# Designing a nanobody against a Microlunatus Hpt domain

The target is an Hpt domain-containing protein from Microlunatus, possibly represented here by a single domain. Its binding site is largely helical and mixes nonpolar with charged side chains.

Target sequence: MGEHDAMMARFVHDYLELLDHRVSSIRHHLDQRNFMTAHVALLSLESTSVMVGAEELASAAGRLREAVEEGERDEVDDLMADVAGEAERTREQLGEGGTAPRADQPEP

Starting nanobody: DVQLQESGGGLVQAGGSLRLSCAASGSDADLIVAGWWRQAPGKEREFVARIFLGKFSGLADSVKGRFTISIDSAENTLALQMNRLKPEDTAVYYCFAMQDNIYWGQGTQVTVSS

The two are predicted to dock like this:
């Protein structure tokens, strides 16, 4: 196995380890109306999903990110459900994840 | 541990320009995901601009064509160039960045007089 393949496998493993935490963190902050914090968490989910080739999850995260950026509060619950559903499918397709640390920096 | 320091705010007449900077310091302070939010008096906080991977930028509709976001990798500094400023751009501007955690600046005041 080449060095590139081994590095990609480790990146995917780390991604899956953090996936449940990232989705739960996004949901928690949206529920608390911490849109600034949710926005950054969505950017992280979207970008890492692109890197591992999880196209459907990246798209769902992007749609929710756009709604947050535009202030479209009415769509957030449905789009969050889309993110959660695509995250579950991505986990099943790529394997098992682990536990991730919680983000604890408060919004300004 | 990352620290964000904002600068460049102030008072400017409508039609003028300002350049906000957000310097990241601390261990491994690479700016991969970063951006700006703002809060005007009596209003909800709103998104202004973000950039990730150093090249994928997005701006709020209200500032498209007037604001530009960029990263100076050599100085590890996020910048927001604000042109053709309007009184409705008056707000406290907060930078953010993400690495292992989410980090926020303390905010810098921008005041645009008519």
């Amino acid at each position: 196995m080449g060095e590139h393949d081994a590095m990609m496998a480790r990146f995917v493993h780390d991604y899956l380890e953090l996936l449940d935490h990232r989705v739960s963190s996004i949901r928690h902050h949206l529920d608390q109306r911490n849109f600034m914090t949710a926005h950054v968490a969505l950017l992280s989910l979207e970008s890492t999903s692109v890197m591992v080739g999880a196209e459907e999850l990246a798209s769902a995260a992007g749609r929710l990110r756009e709604a947050v950026e535009e202030g479209e509060r009415d769509e957030v619950d449905d789009l969050m459900a889309d993110v959660a559903g695509e995250a579950e499918r991505t986990r099943e397709q790529l394997g098992e994840g682990g536990t991730a640390p919680r983000a604890d920096q408060p919004e300004p | 541990d990352v620290q964000l320091q904002e600068s460049g705010g102030g008072l400017v007449q409508a039609g003028g320009s300002l350049r906000l900077s957000c310097a990241a310091s601390g261990s491994d302070a690479d700016l991969i995901v970063a951006g700006w939010w703002r809060q005007a008096p009596g209003k909800e906080r709103e998104f202004v601009a973000r950039i990730f991977l150093g090249k994928f930028s997005g701006l709020a509709d209200s500032v498209k064509g007037r604001f530009t976001i960029s990263i100076d990798s050599a100085e590890n500094t996020l910048a927001l160039q604000m042109n053709r400023l309007k009184p409705e751009d008056t707000a406290v501007y907060y930078c953010f960045a993400m690495q292992d955690n989410i980090y926020w600046g303390q905010g810098t005041q921008v005041t645009v007089s008519s």

Both chains are numbered sequentially, without an antibody numbering scheme. All structures and binding outcomes here are computed, not measured. Each mutant is made from the baseline, the best design so far, and compared with it. Replacements are always in the binder, and the residues they contact belong to the target. The starting nanobody has no reliably modelled pose.

## Mutant 1

The replacements are p.Val33Leu in CDR1, with p.Phe96Tyr and p.Tyr103Pro in CDR3; none of the old residues has known contacts. Owing to these changes, the complex is predicted to weaken. The pose remains uncertain, so contacts offer no explanation.

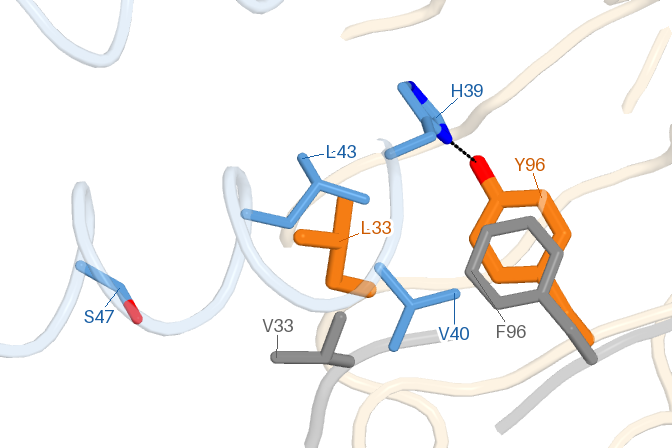
Replacements p.Phe96Tyr and p.Val33Leu near target His39, Val40 and Leu43, with old side chains gray, new ones orange and target residues blue. The close-ups each come from a single predicted structure, whose polar contacts are dashed; only those that persist from model to model count as bonds in the text.

## Mutant 2

In CDR3, p.Ile102Leu moves the branch point of a side chain with no established partner. The predicted verdict on binding is that it worsens. There is still no dependable pose to interpret, and the baseline stands.

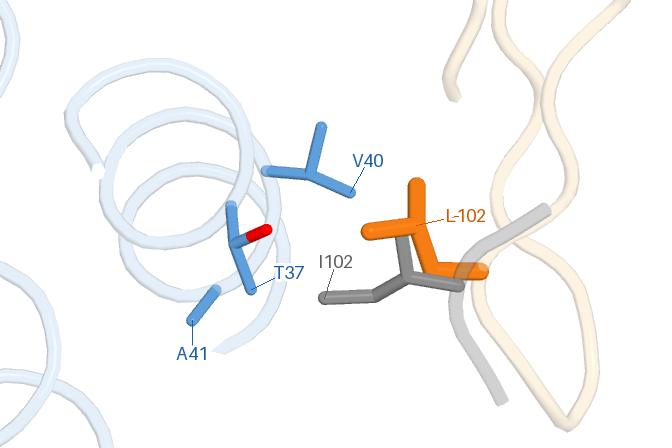
Replacement p.Ile102Leu with target Thr37, Val40 and Ala41.

## Mutant 3

In CDR2, p.Phe52Tyr adds a hydroxyl to a ring whose contacts are unknown. This mutant is predicted to bind more strongly than the baseline. A credible pose emerges, with Tyr52 against target Leu43. A ring with a polar tip may suit this spot, where the leucine neighbors target Glu46 and Ser47. The mutant becomes the baseline.

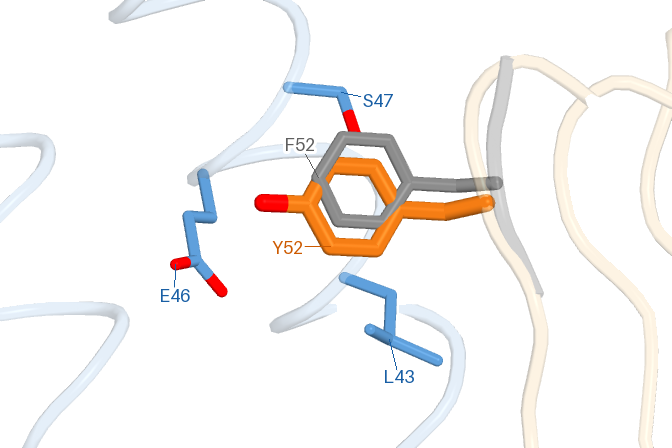
Replacement p.Phe52Tyr with target Leu43, Glu46 and Ser47.

## Mutant 4

This mutant combines p.Arg50Lys, p.Tyr52Arg and p.Ile102Pro. Arg50 in CDR2 touches target His39 and Leu43 and forms a salt bridge with Glu69, close to the like-charged Arg65. Tyr52 touches Leu43, and Ile102 touches Val40.

Modelled with the target, the mutant seems about equal as a binder and is not adopted. The pose shifts: Lys50 keeps the salt bridge, Pro102 keeps Val40, and Arg52 only grazes Ser47. Binder Val33 loses Leu43, and binder Leu53 loses Ser47. The preserved charge pair may help the complex tolerate these losses.

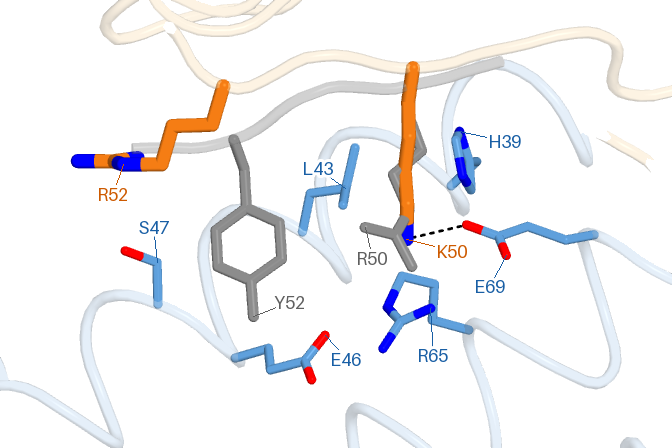
Replacements p.Arg50Lys and p.Tyr52Arg with target Leu43, Ser47, Arg65 and Glu69.

## Mutant 5

Here p.Tyr52Lys exchanges the ring on target Leu43 for a flexible, charged chain. The replacement is predicted to reduce binding. No reliable pose remains. Lysine may cover the leucine poorly, though arginine was tolerated here alongside other changes.

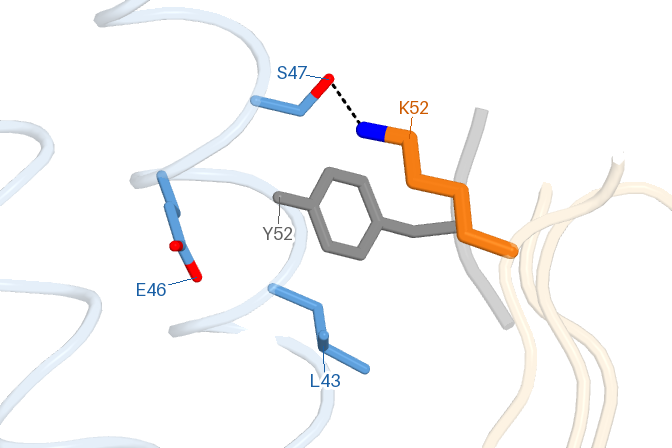
Replacement p.Tyr52Lys with target Leu43, Glu46 and Ser47.

## Mutant 6

Replacement p.Ile102Leu returns, now in a baseline where Ile102 rests on target Val40. With it, the modelled complex weakens greatly and loses its defined pose. The two residues are isomers, so shape is the likely cause: leucine branches farther from the backbone and may crowd the helix.

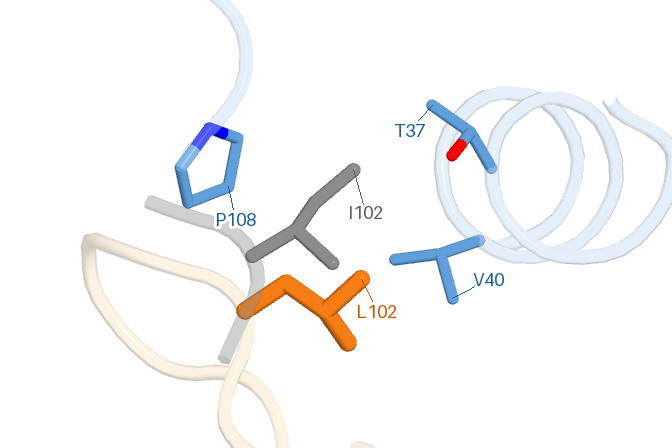
Replacement p.Ile102Leu with target Thr37, Val40 and Pro108.

## Mutant 7

Replacement p.Tyr52Trp enlarges the ring that touches target Leu43. The computed verdict is poorer binding. Trp52 lies against Glu46 instead. Binder Tyr94 gains Met36 and Ile102 gains Ala41, but Arg50 loses His39 and Leu53 loses Ser47. The larger ring seems to unsettle its CDR2 neighbors.

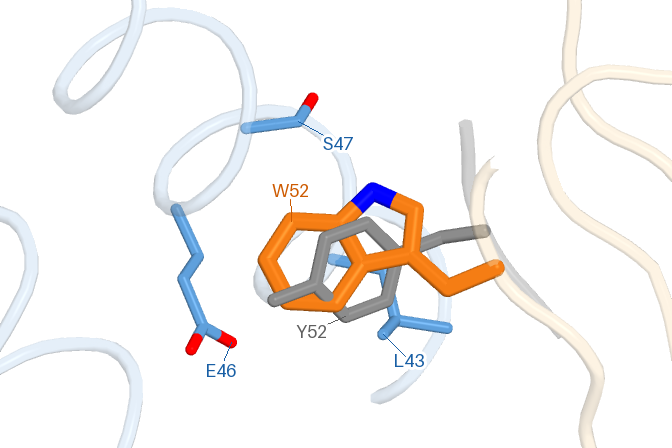
Replacement p.Tyr52Trp with target Leu43, Glu46 and Ser47.

## Mutant 8

The replacements are p.Val33Tyr, p.Arg50Leu, p.Tyr52Pro and p.Phe96Tyr. All the old residues touch target Leu43; Arg50 also pairs with Glu69, and Phe96 also covers His39 and Val40. The mutant is expected to bind far more weakly than the baseline. It cannot be placed reliably, plausibly because the charge pair and the nonpolar contacts are disturbed together.

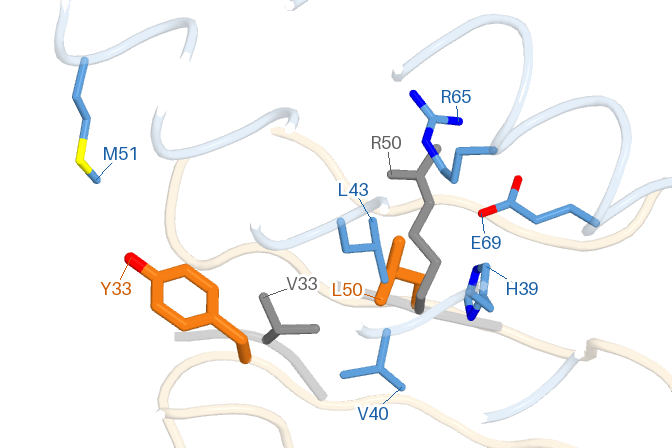
Replacements p.Val33Tyr and p.Arg50Leu, overlaid on the baseline pose, with target Leu43, Arg65 and Glu69.

## Mutant 9

Replacement p.Arg50Gln removes the charge that lies near target Arg65 and pairs with Glu69. In the model, this mutant appears a far weaker binder, with no settled pose. Glutamine is shorter and cannot form a salt bridge, which suggests that attraction to Glu69 outweighs any repulsion from Arg65.

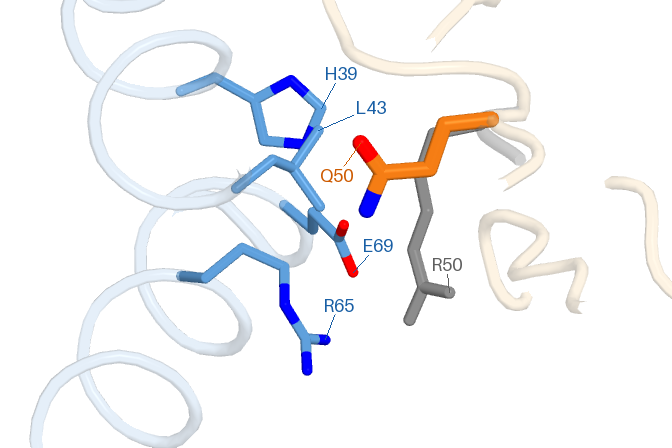
Replacement p.Arg50Gln, overlaid on the baseline pose, with target His39, Arg65 and Glu69.

## Mutant 10

In CDR1, p.Ile32Phe replaces a residue that makes no consistent contact. The replacement boosts predicted binding. Phe32 reaches target Met51, while binder Leu53 gains Val50 and Ile102 gains Thr37. The ring probably spans a gap that isoleucine could not. This becomes the baseline.

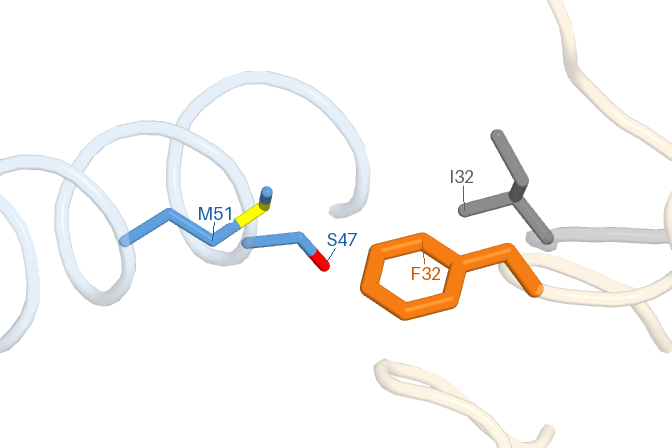
Replacement p.Ile32Phe with target Ser47 and Met51.

## Mutant 11

This mutant carries p.Arg50Lys, p.Met98Val and p.Gln99Gly. Arg50 touches target His39, Leu43 and Arg65 and pairs with Glu69. In CDR3, Met98 touches Val40 and Ser44, while Gln99 has no regular partner.

Owing to the combination, the complex is predicted to strengthen, and all three are carried forward. Lys50 retains the salt bridge, Val98 retains Val40, and Gly99 stays uninvolved. Binder Phe32 moves from Met51 to Leu43 and Ser47, Tyr52 loses a hydrogen bond to Glu46, and binder Glu44 gains a salt bridge with Arg73. Smaller side chains may let the binder seat better, but no single replacement can be credited.

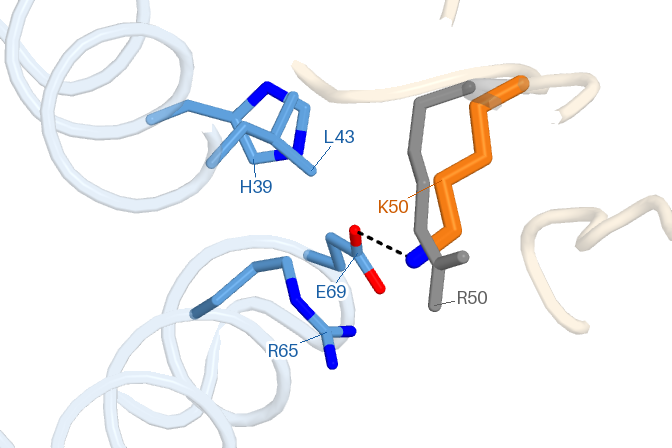
Replacement p.Arg50Lys with target His39, Leu43, Arg65 and Glu69.

## Mutant 12

The replacements are p.Phe32Tyr, p.Tyr52Arg, p.Phe96Tyr and p.Val98Thr. The three old rings meet at target Leu43, and Phe96 and Val98 touch Val40. The predicted verdict is much poorer binding. The pose becomes uncertain. Every replacement adds polarity, which probably suits this nonpolar patch badly.

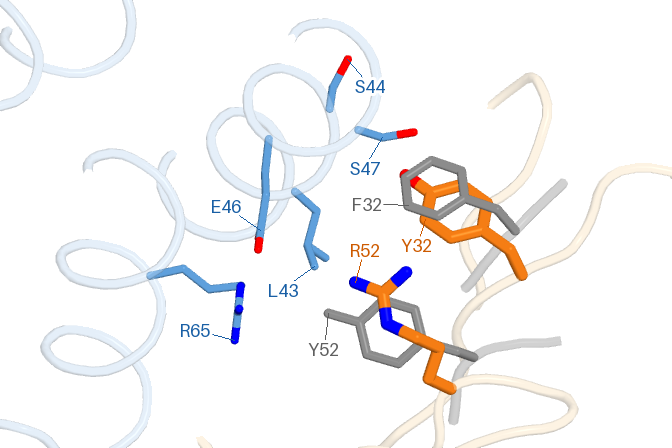
Replacements p.Tyr52Arg and p.Phe32Tyr with target Leu43, Glu46 and Ser47.

## Mutant 13

Replacements p.Phe56Ser, p.Ser57Thr and p.Gly58Thr alter a stretch of CDR2 with no lasting target contact. This mutant is expected to bind more strongly, and it becomes the baseline. Thr58 brushes target Glu69, and binder Lys50 now touches Leu43. These small gains do not clearly explain the result; loop shape may contribute.

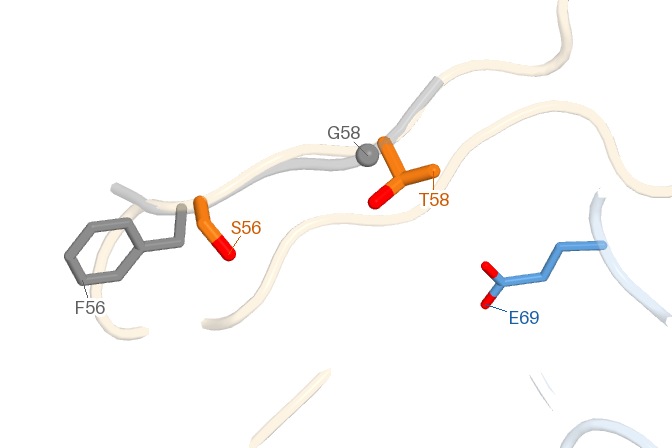
Replacements p.Gly58Thr and p.Phe56Ser with target Glu69.

## Mutant 14

This mutant combines p.Phe32Met, p.Tyr52Leu, p.Thr58Lys and p.Phe96Trp. Phe32 touches target Leu43 and Ser47, and Phe96 covers His39, Val40 and Leu43. Tyr52 lightly touches Leu43, Glu46 and Arg65, as Thr58 does Glu69.

In the model, it seems a much weaker binder. It docks differently, with Met32 on Phe35, Met36 and Val68, Leu52 on Glu69, Trp96 on Glu70, and Lys58 paired with Glu66. These contacts apparently cannot replace those around Leu43.

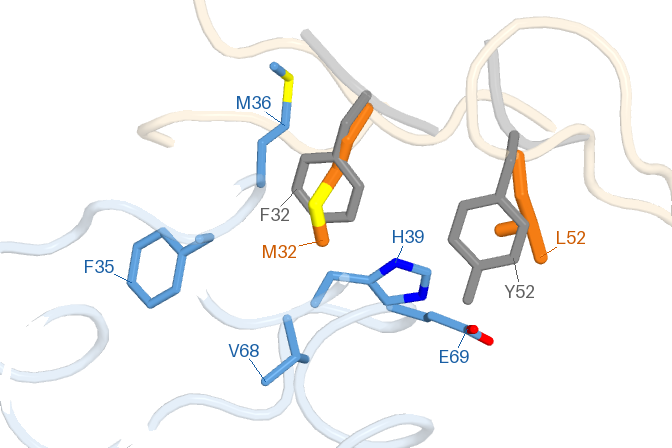
Replacements p.Phe32Met and p.Tyr52Leu, with the baseline overlaid on the mutant's pose, beside target Phe35, Met36, Val68 and Glu69.

## Mutant 15

Replacements p.Phe32Ser, p.Tyr52Phe and p.Phe96Tyr again change the three rings around target Leu43. Together they sharply reduce predicted binding. Ser32 makes no consistent contact, although Phe52 touches Leu43, Glu46 and Ser47, and Tyr96 keeps its predecessor's partners. Binder Lys50 gains Arg65, and Ile102 gains Ala41. Losing the ring at 32 or burying a hydroxyl at 96 could be responsible.

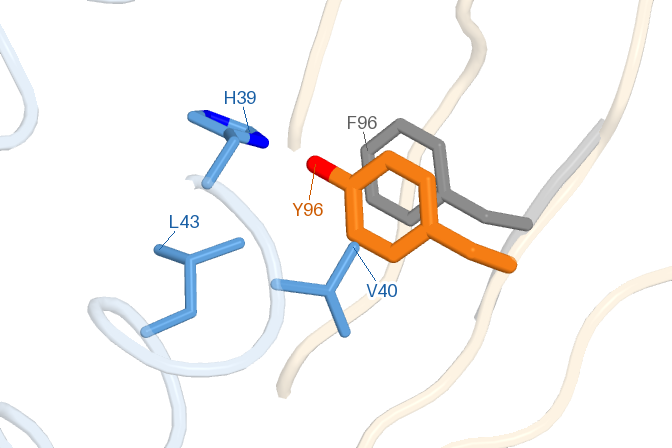
Replacement p.Phe96Tyr with target His39, Val40 and Leu43.

## Mutant 16

The replacements are p.Asp28Ile, p.Ala29Ser, p.Lys55Gly and p.Ile102Ala. Of the old residues, only Ile102 consistently touches the target, at Val40. With these changes the modelled complex strengthens, giving a new baseline. Ala102 still touches Val40, and the others remain uninvolved. The contacts do not explain the gain, but they show that a methyl group can reach the valine.

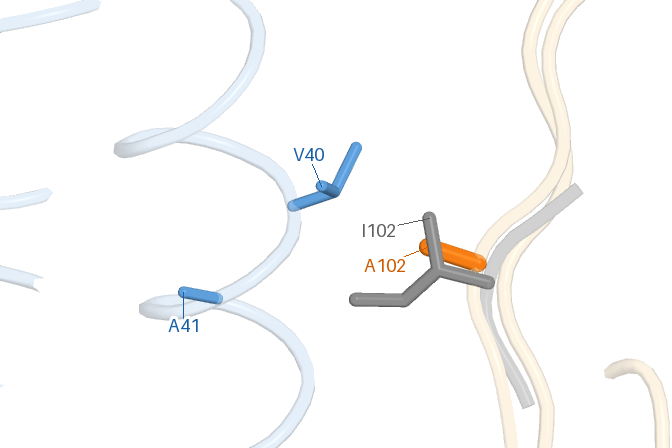
Replacement p.Ile102Ala with target Val40 and Ala41.

## Mutant 17

This mutant carries p.Phe32Tyr, p.Val33Phe, p.Tyr52Trp and p.Ala102Leu. Phe32 touches target Ser47, Val33 touches Leu43, Ala102 touches Val40, and Tyr52 skims Leu43, Glu46 and Arg65. The computed verdict is far poorer binding, with no trustworthy pose. Every side chain grows, so crowding is plausible, and Trp52 and Leu102 were each unfavorable alone.

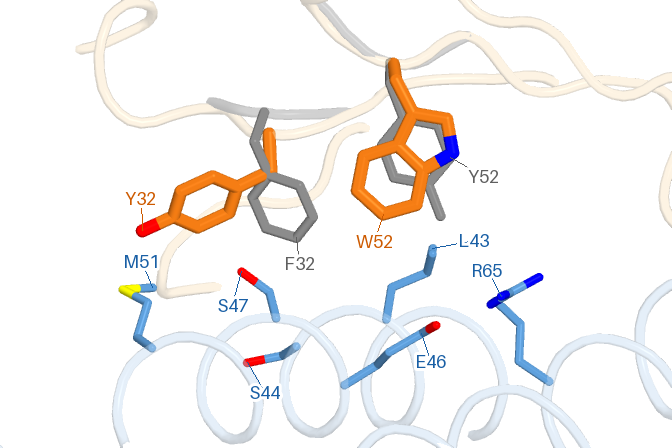
Replacements p.Phe32Tyr and p.Tyr52Trp, overlaid on the baseline pose, with target Leu43, Glu46 and Ser47.

## Mutant 18

Replacement p.Phe96Lys puts a charge in place of the ring covering target His39, Val40 and Leu43. The mutant is expected to bind far more weakly. It takes another pose, with Lys96 against Glu70 and hydrogen-bonded to its backbone. Burying a charge on the original patch is probably too costly.

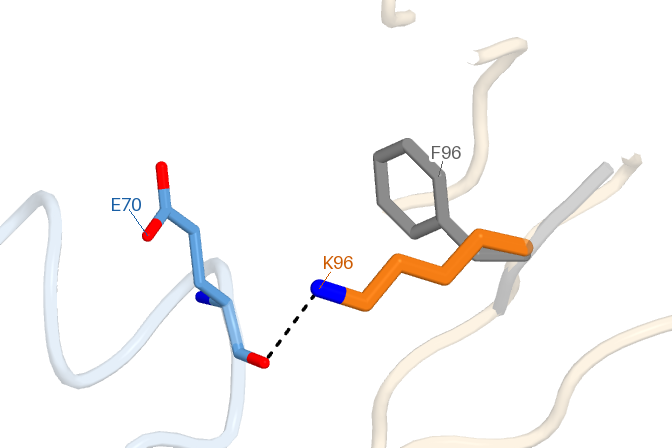
Replacement p.Phe96Lys, with the baseline overlaid on the mutant's pose, beside target Glu70.

## Mutant 19

The replacements are p.Lys50Tyr, p.Tyr52Phe and p.Thr58Ser. Lys50 touches target Leu43 and pairs with Glu69, while Tyr52 and Thr58 make only glancing contacts. Modelled with the target, the mutant seems a far weaker binder. No dependable pose is found. Loss of the salt bridge is the likeliest cause, as with Gln50.

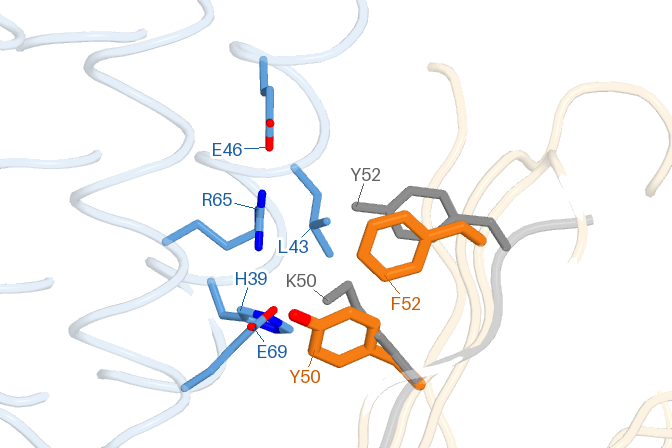
Replacements p.Lys50Tyr and p.Tyr52Phe, overlaid on the baseline pose, with target Leu43, Arg65 and Glu69.

## The best design and what the target favors

Mutant 16 is the best design, accumulating the replacements of mutants 3, 10, 11, 13 and 16. It is predicted to bind far better than the starting nanobody, through a confidently modelled interface.

Final nanobody: DVQLQESGGGLVQAGGSLRLSCAASGSISDLFVAGWWRQAPGKEREFVAKIYLGGSTTLADSVKGRFTISIDSAENTLALQMNRLKPEDTAVYYCFAVGDNAYWGQGTQVTVSS

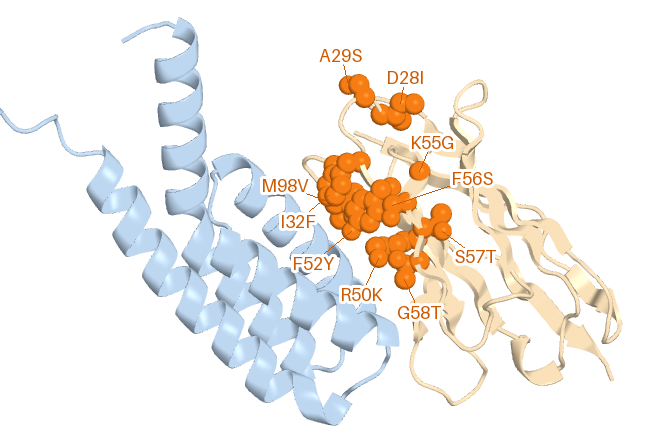
The final complex, with the target pale blue, the binder pale orange and side chains that differ from the start as orange spheres.

The predictions favor nonpolar cover for the helix bearing target His39, Val40 and Leu43. Binder Phe96 spans this patch, Val33 meets Leu43, and the compact Val98 and Ala102 meet Val40. At its edge, phenylalanine is favored at binder position 32, beside target Ser47, and tyrosine at 52, although its final contacts are light. Position 50 needs a long, positive side chain, lysine or arginine, to pair with target Glu69.

The unchanged framework supplies much of the remaining interface. Binder Trp37, Arg45, Tyr94 and Trp104 surround target Met36, and Trp37 also hydrogen-bonds to His39. Binder Phe47 rests on His39 and Glu69, while binder Glu44 forms salt bridges with target Arg33 and Arg73.

The predictions disfavor an uncharged residue at binder position 50, lysine at 96, leucine at 102, and lysine or tryptophan at 52. They also disfavor adding bulk or polarity at several places around target Val40 and Leu43 at once. Tyrosine at 96 appears only in poorer mutants, but it is never tested alone.